User: The surface this antibody Fv covers on a Streptomyces N-acetyltransferase takes in several strands, nearby loops, and a helix running into the C-terminal tail.

Target: MTEIRDDRPHGRIEAYEDGRGVGHISYFVLDGDPSALVAVHTVVEPAHEGKGVASSLVREFYAMAVRDGLAVVPLCPYAAKWAERHPDEAPAAPPELVQAAKAQLASDPRTW

Starting Fv: VH: QITLKESGPTLVKPTQTLTLTCTVSGFSLTEYIVHWIRQPPGKALEWLGVIFAKGKKYYNAAFMSRLTITKDNSKNQVVLTMNNMDPVDTATYYCARADLVSYFVEYWGQGTLVTVSS VL: DIQMTQSPSSLSASVGDRVTITCKASQDIDVRVAWYQQKPGKAPKLLIYDAKNRDTGVPDRFSGSGYGTDFTFTISSLQPEDIATYFCQQVYSVPDTFGQGTKLEIK

How should I read the comparisons between mutants?

Expert: All structures and outcomes here are computed predictions, so real binding may differ. Each mutant is made from, and compared with, the template, meaning the best design so far. Binder residues carry VH or VL, and numbering is sequential along each chain, not by an antibody scheme.

User: Do VH Y58H and VH Y103D together bring about stronger binding than the starting Fv has?

Expert: Yes, stronger binding is predicted, and this mutant becomes the template. In CDR-H3, VH Tyr103 lies against target Arg110 and Trp112 and hydrogen-bonds to the Leu105 backbone; aspartate keeps only Arg110, now with a salt bridge. In CDR-H2, VH His58 gives up the tyrosine's contact with target Pro109. Elsewhere, VH Val101 gains a backbone hydrogen bond to target His41, and VL Tyr49 leaves target Pro77. The charge pair may help, but neither mutation can be credited alone.

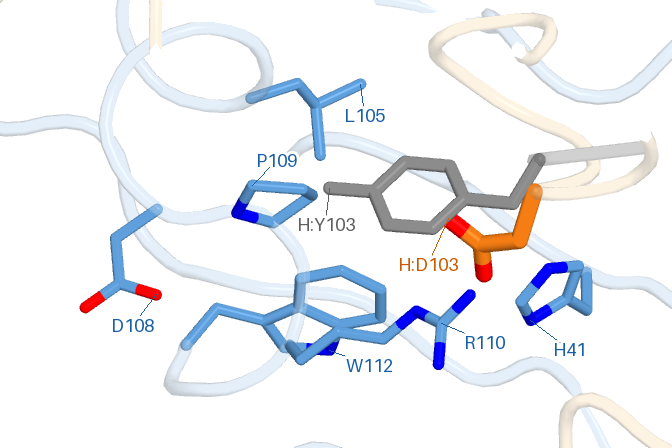
VH Y103D near target Leu105, Arg110 and Trp112, with the old side chain gray, the new one orange and target residues blue. These views use one predicted model apiece and draw its polar contacts as dashes; a bond that most other predictions lack is treated as absent in the text.

User: If VH V101M were made, would you call the result a stronger or weaker binder?

Expert: Much weaker, by prediction. VH Val101 rests on target Val40 and Leu75. Methionine keeps both and reaches Cys76, but the hydrogen bonds to target His41 from its own backbone and from VL Arg32 disappear. The longer side chain probably shifts the loop.

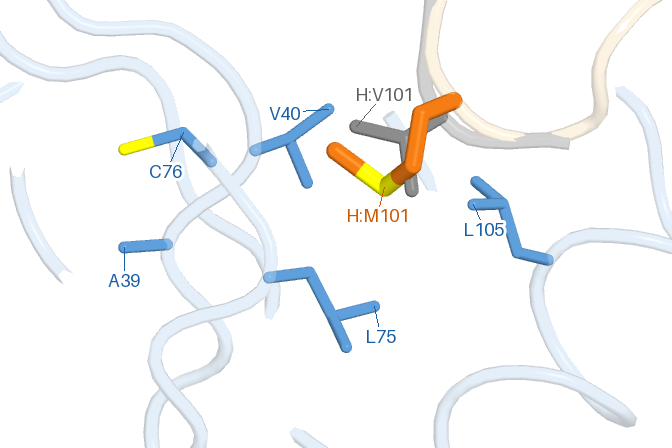
VH V101M beside target Val40, Leu75 and Cys76.

User: Comment on whether VH V101W favours or disfavours binding.

Expert: It strongly disfavours predicted binding. Valine's fit against target Val40 and Leu75 gives way to a complex too uncertain to read. The indole may simply be too large for this hydrophobic spot.

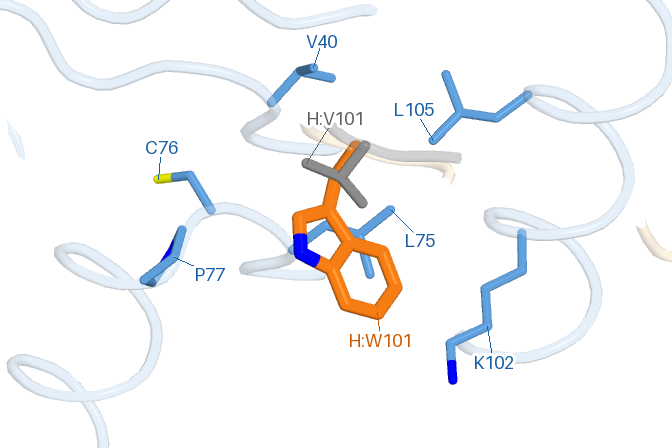
VH V101W with target Val40, Leu75 and Leu105.

User: Which direction does binding move with VH K54E plus VH V101F?

Expert: Sharply downward, as modelled. In the template, VH Lys54 of CDR-H2 only grazes target Ser107, while VH Val101 is well seated. The mutant has no reliable placement. Crowding by phenylalanine would agree with the methionine and tryptophan results, but the charge reversal may also contribute.

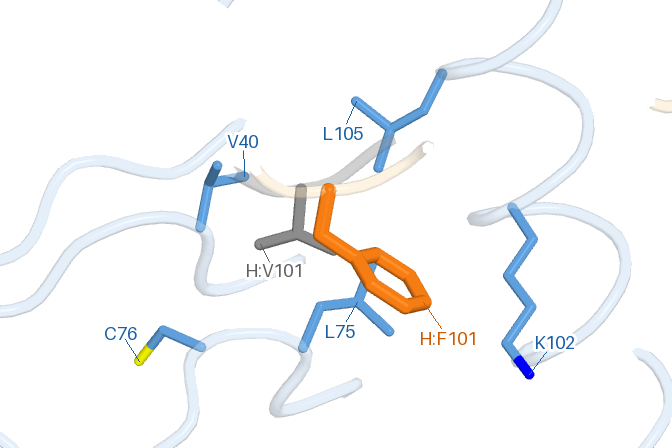
VH V101F with target Val40, Leu75 and Cys76.

User: I'm curious whether VH A53F leaves the target bound more firmly than the template does.

Expert: No, far less firmly in the prediction. VH Ala53 in CDR-H2 sits against target Ala106, with their backbones hydrogen-bonded. How the mutant docks is unclear, but such a close approach probably leaves no room for a ring.

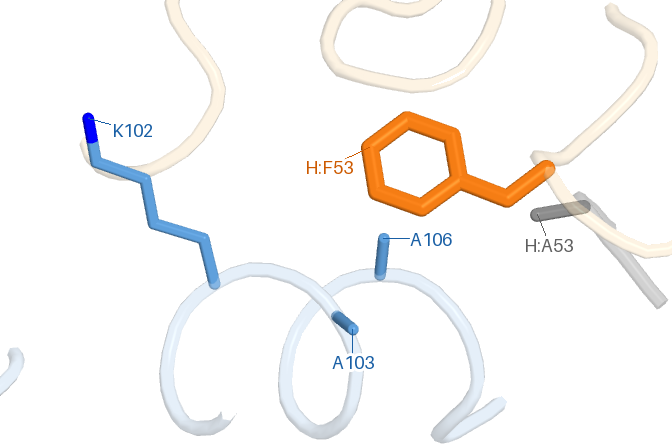
VH A53F beside target Lys102, Ala103 and Ala106.

User: Does VL R32T bring about stronger binding than the template's?

Expert: No, predicted binding weakens. VL Arg32 in CDR-L1 lies against target His41 and hydrogen-bonds to it, whereas threonine hardly reaches it. VL Asp50 picks up a hydrogen bond to that histidine, but VH Val101 loses its own, so the rearrangement seems not to compensate.

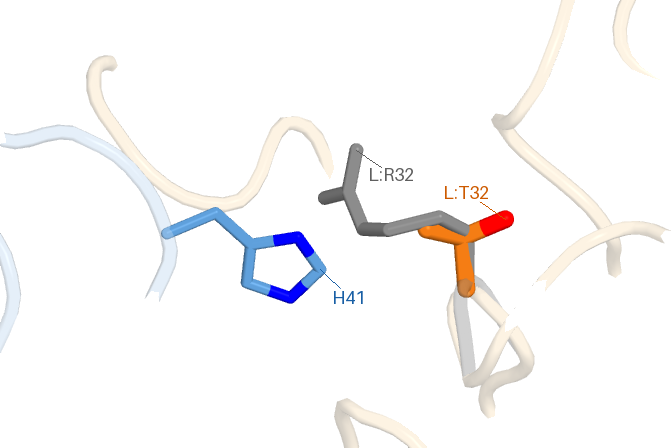
VL R32T next to target His41.

User: Would VL D50S make a stronger or weaker binder?

Expert: Neither; predicted binding is comparable, and the template stays. VL Asp50 in CDR-L2 only brushes target His41, and serine has no lasting contact, so there is apparently little to lose in this template.

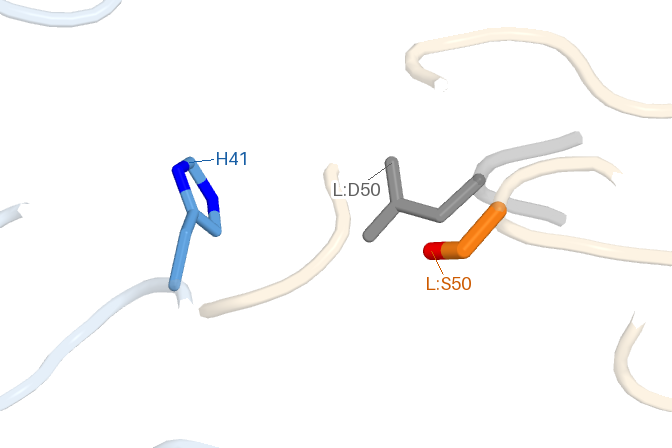
VL D50S next to target His41.

User: Comment on whether VH V101S with VL Y49E favours binding.

Expert: The pair is expected to disfavour it heavily, and the mutant's position on the target is unresolved. Serine would offer target Val40 and Leu75 less nonpolar surface than valine does. Framework residue VL Tyr49 has no stable target contact in the template, but a new charge there could also do harm.

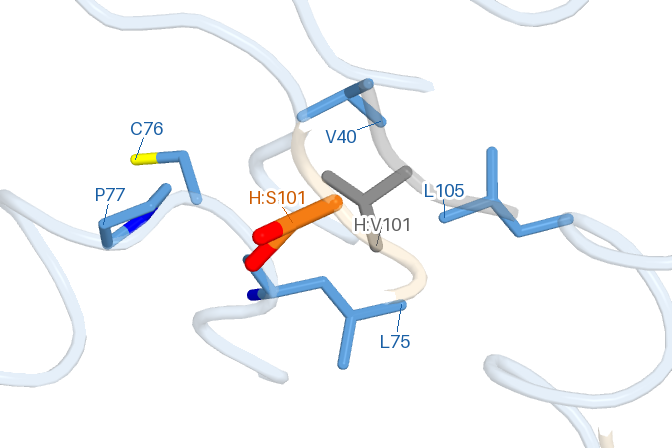
VH V101S with target Val40, Leu75 and Pro77.

User: Which direction does binding move with VL V91L?

Expert: Downward, in the model. VL Val91 in CDR-L3 makes glancing contact with target Arg110, and leucine makes none that persists. So small a difference does not explain the decline.

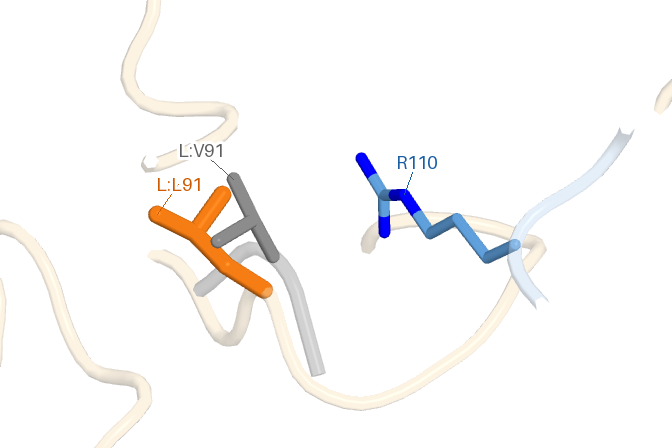
VL V91L near target Arg110.

User: Does VH F52A leave the target bound more firmly?

Expert: Yes, more firmly by prediction, and the mutation joins the template. VH Phe52 in CDR-H2 covers target Ser107, Asp108 and Pro109; alanine still touches Ser107 and Pro109. Losing a contact does not itself explain the gain, though a smaller side chain may let the loop settle more easily against the target's tail.

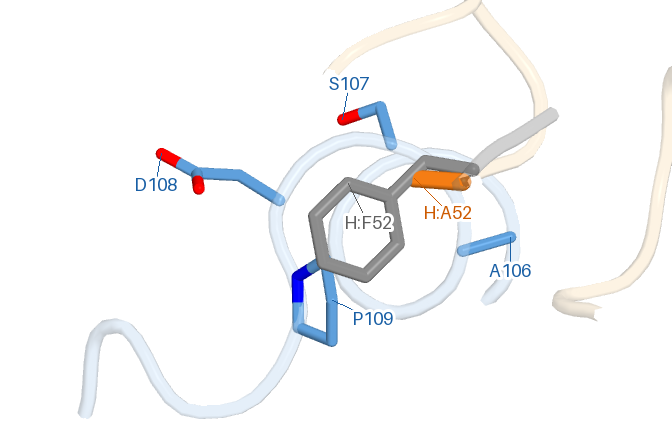
VH F52A with target Ser107, Asp108 and Pro109.

User: Does VH D103K bring about stronger binding than this template has?

Expert: Yes, computed binding strengthens, and lysine is carried forward. The aspartate's salt bridge to target Arg110 is gone, but lysine lies along target Trp112 and hydrogen-bonds to its backbone. That residue ends the target chain, which may suit a long, positive side chain.

The neighbours adjust too. VH Val101 switches its backbone hydrogen bond from target His41 to Trp112, VH His58 meets target Arg110, and VH Leu100 meets target Leu105. Meanwhile, VH Lys54 leaves target Ser107, and VL Arg32 no longer rests on target His41.

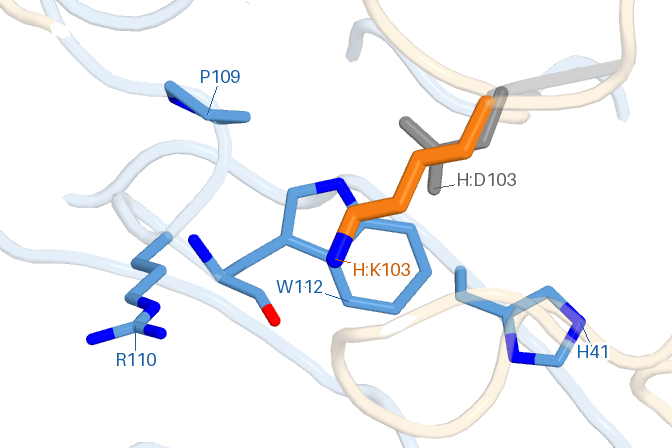
VH D103K with target His41, Arg110 and Trp112.

User: If VH K103S were made, would the binder be stronger or weaker?

Expert: Far weaker, as predicted. Serine loses lysine's hold on target Trp112 and finds no steady partner. VH Val101 returns its hydrogen bond to target His41, VL Asp50 loses its bond there, and VH Leu100 leaves target Leu105. The earlier VH Lys54 and VL Arg32 contacts return, but serine appears too short to secure the tail.

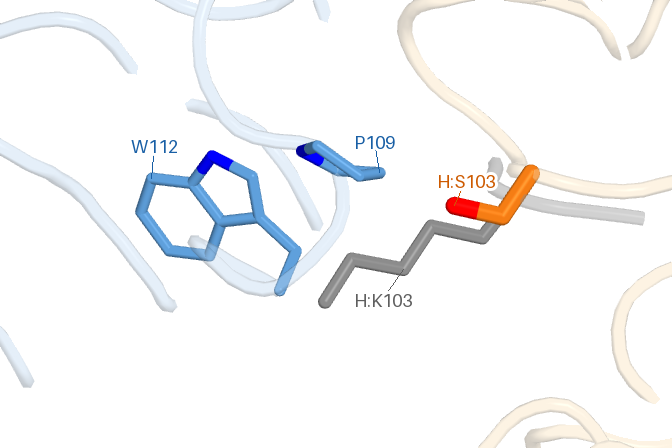
VH K103S near target Pro109 and Trp112.

User: Comment on whether VH K56N favours or disfavours binding.

Expert: It greatly disfavours modelled binding. In this template, VH Lys56 of CDR-H2 forms a salt bridge with target Asp108. Asparagine hydrogen-bonds to the target Ser107 backbone instead, and VH Lys103 moves its hydrogen bond from target Trp112 to Leu105. VH Val50 gains contact with target Pro109 and VL Asp30 with target His24, but these apparently cannot replace the charge pair.

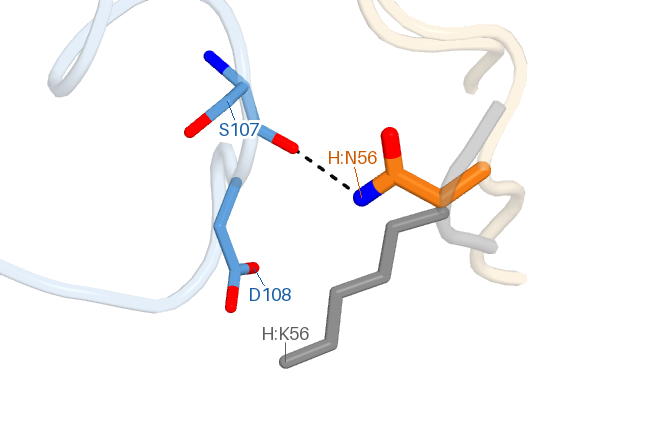
VH K56N beside target Ser107 and Asp108.

User: Which way does binding move with VL R32F?

Expert: Downward, according to the prediction. VL Arg32 now leans on target Trp112, and phenylalanine touches both Trp112 and His41. VL Asp30 gains a hydrogen bond to target His24, while VL Tyr67 trades target Pro46 for Val43. These contacts do not account for the drop.

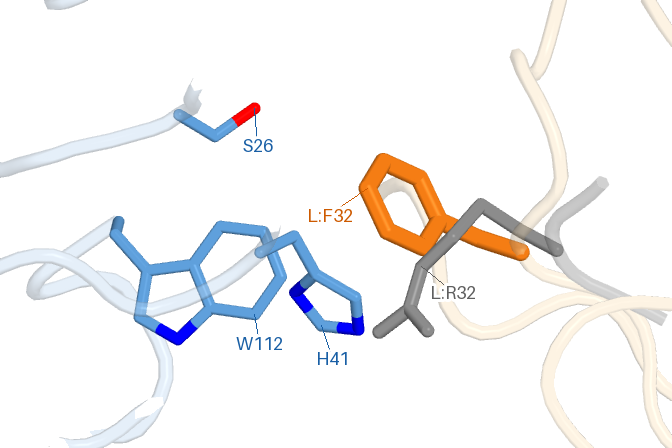
VL R32F with target Ser26, His41 and Trp112.

User: I'm curious whether VH A52E holds the target more firmly than the template does.

Expert: No, a much looser hold is expected. Glutamate keeps alanine's contact with target Ser107 and adds Pro109, but brings a negative charge close to Asp108. That target aspartate loses its salt bridge to VH Lys56 and its hydrogen bond to VH His58. Repulsion is the likely cause, outweighing regained contacts by VH Lys54 and VL Arg32.

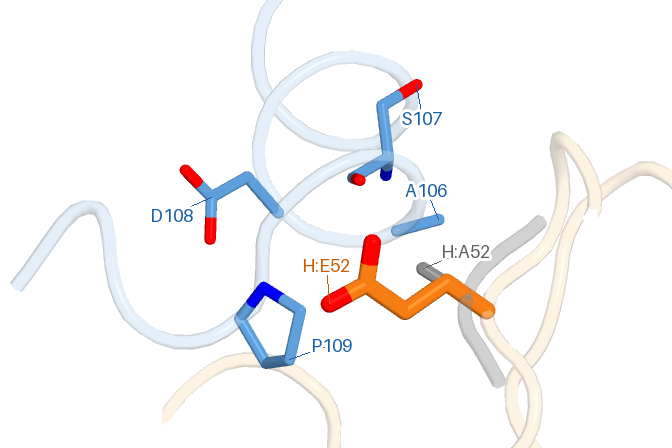
VH A52E with target Ser107, Asp108 and Pro109.

User: Which design comes out best overall?

Expert: The one with VH F52A, Y58H and Y103K relative to the start, and VL unchanged. It is predicted to bind far better than the starting Fv, with a confidently modelled interface.

Its sequence: VH: QITLKESGPTLVKPTQTLTLTCTVSGFSLTEYIVHWIRQPPGKALEWLGVIAAKGKKHYNAAFMSRLTITKDNSKNQVVLTMNNMDPVDTATYYCARADLVSKFVEYWGQGTLVTVSS VL: DIQMTQSPSSLSASVGDRVTITCKASQDIDVRVAWYQQKPGKAPKLLIYDAKNRDTGVPDRFSGSGYGTDFTFTISSLQPEDIATYFCQQVYSVPDTFGQGTKLEIK

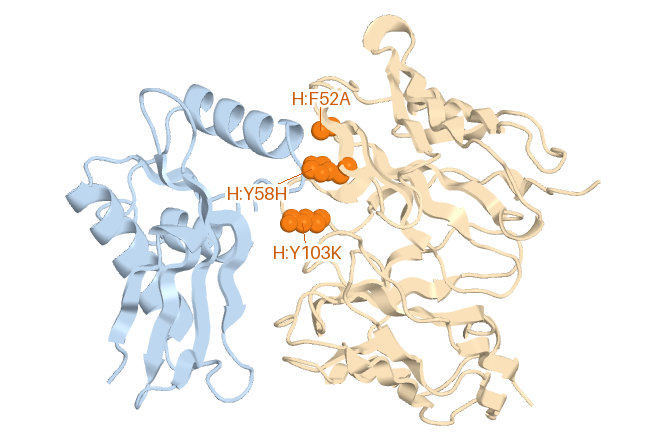
The whole final complex, with the target pale blue, the binder pale orange and side chains that differ from the start as orange spheres.

User: What does this target want from a binder?

Expert: The predictions favour a close fit of VH around the target's helix end and tail. In CDR-H2, that means small side chains, VH Ala52 and Ala53, against target Ser107 and Ala106, with positive VH Lys56 and hydrogen-bonding VH His58 facing target Asp108. In CDR-H3, it means hydrophobic VH Leu100 on the helix, compact VH Val101 on target Val40 and Leu75, and long, positive VH Lys103 reaching target Trp112.

In VL, arginine is preferred at position 32 over threonine or phenylalanine. The modelled interface is rounded out by VL Val31 on target Val43, VL Asp50 on target His41, VL Lys52 paired with target Glu49, and VL Tyr67 over target Glu45 and Pro46.

The predictions argue against bulk at VH 52, 53 and 101 or VL 91, negative charge near target Asp108, and short neutral replacements for VH Lys56 or Lys103. Extra contacts alone do not assure better predicted binding.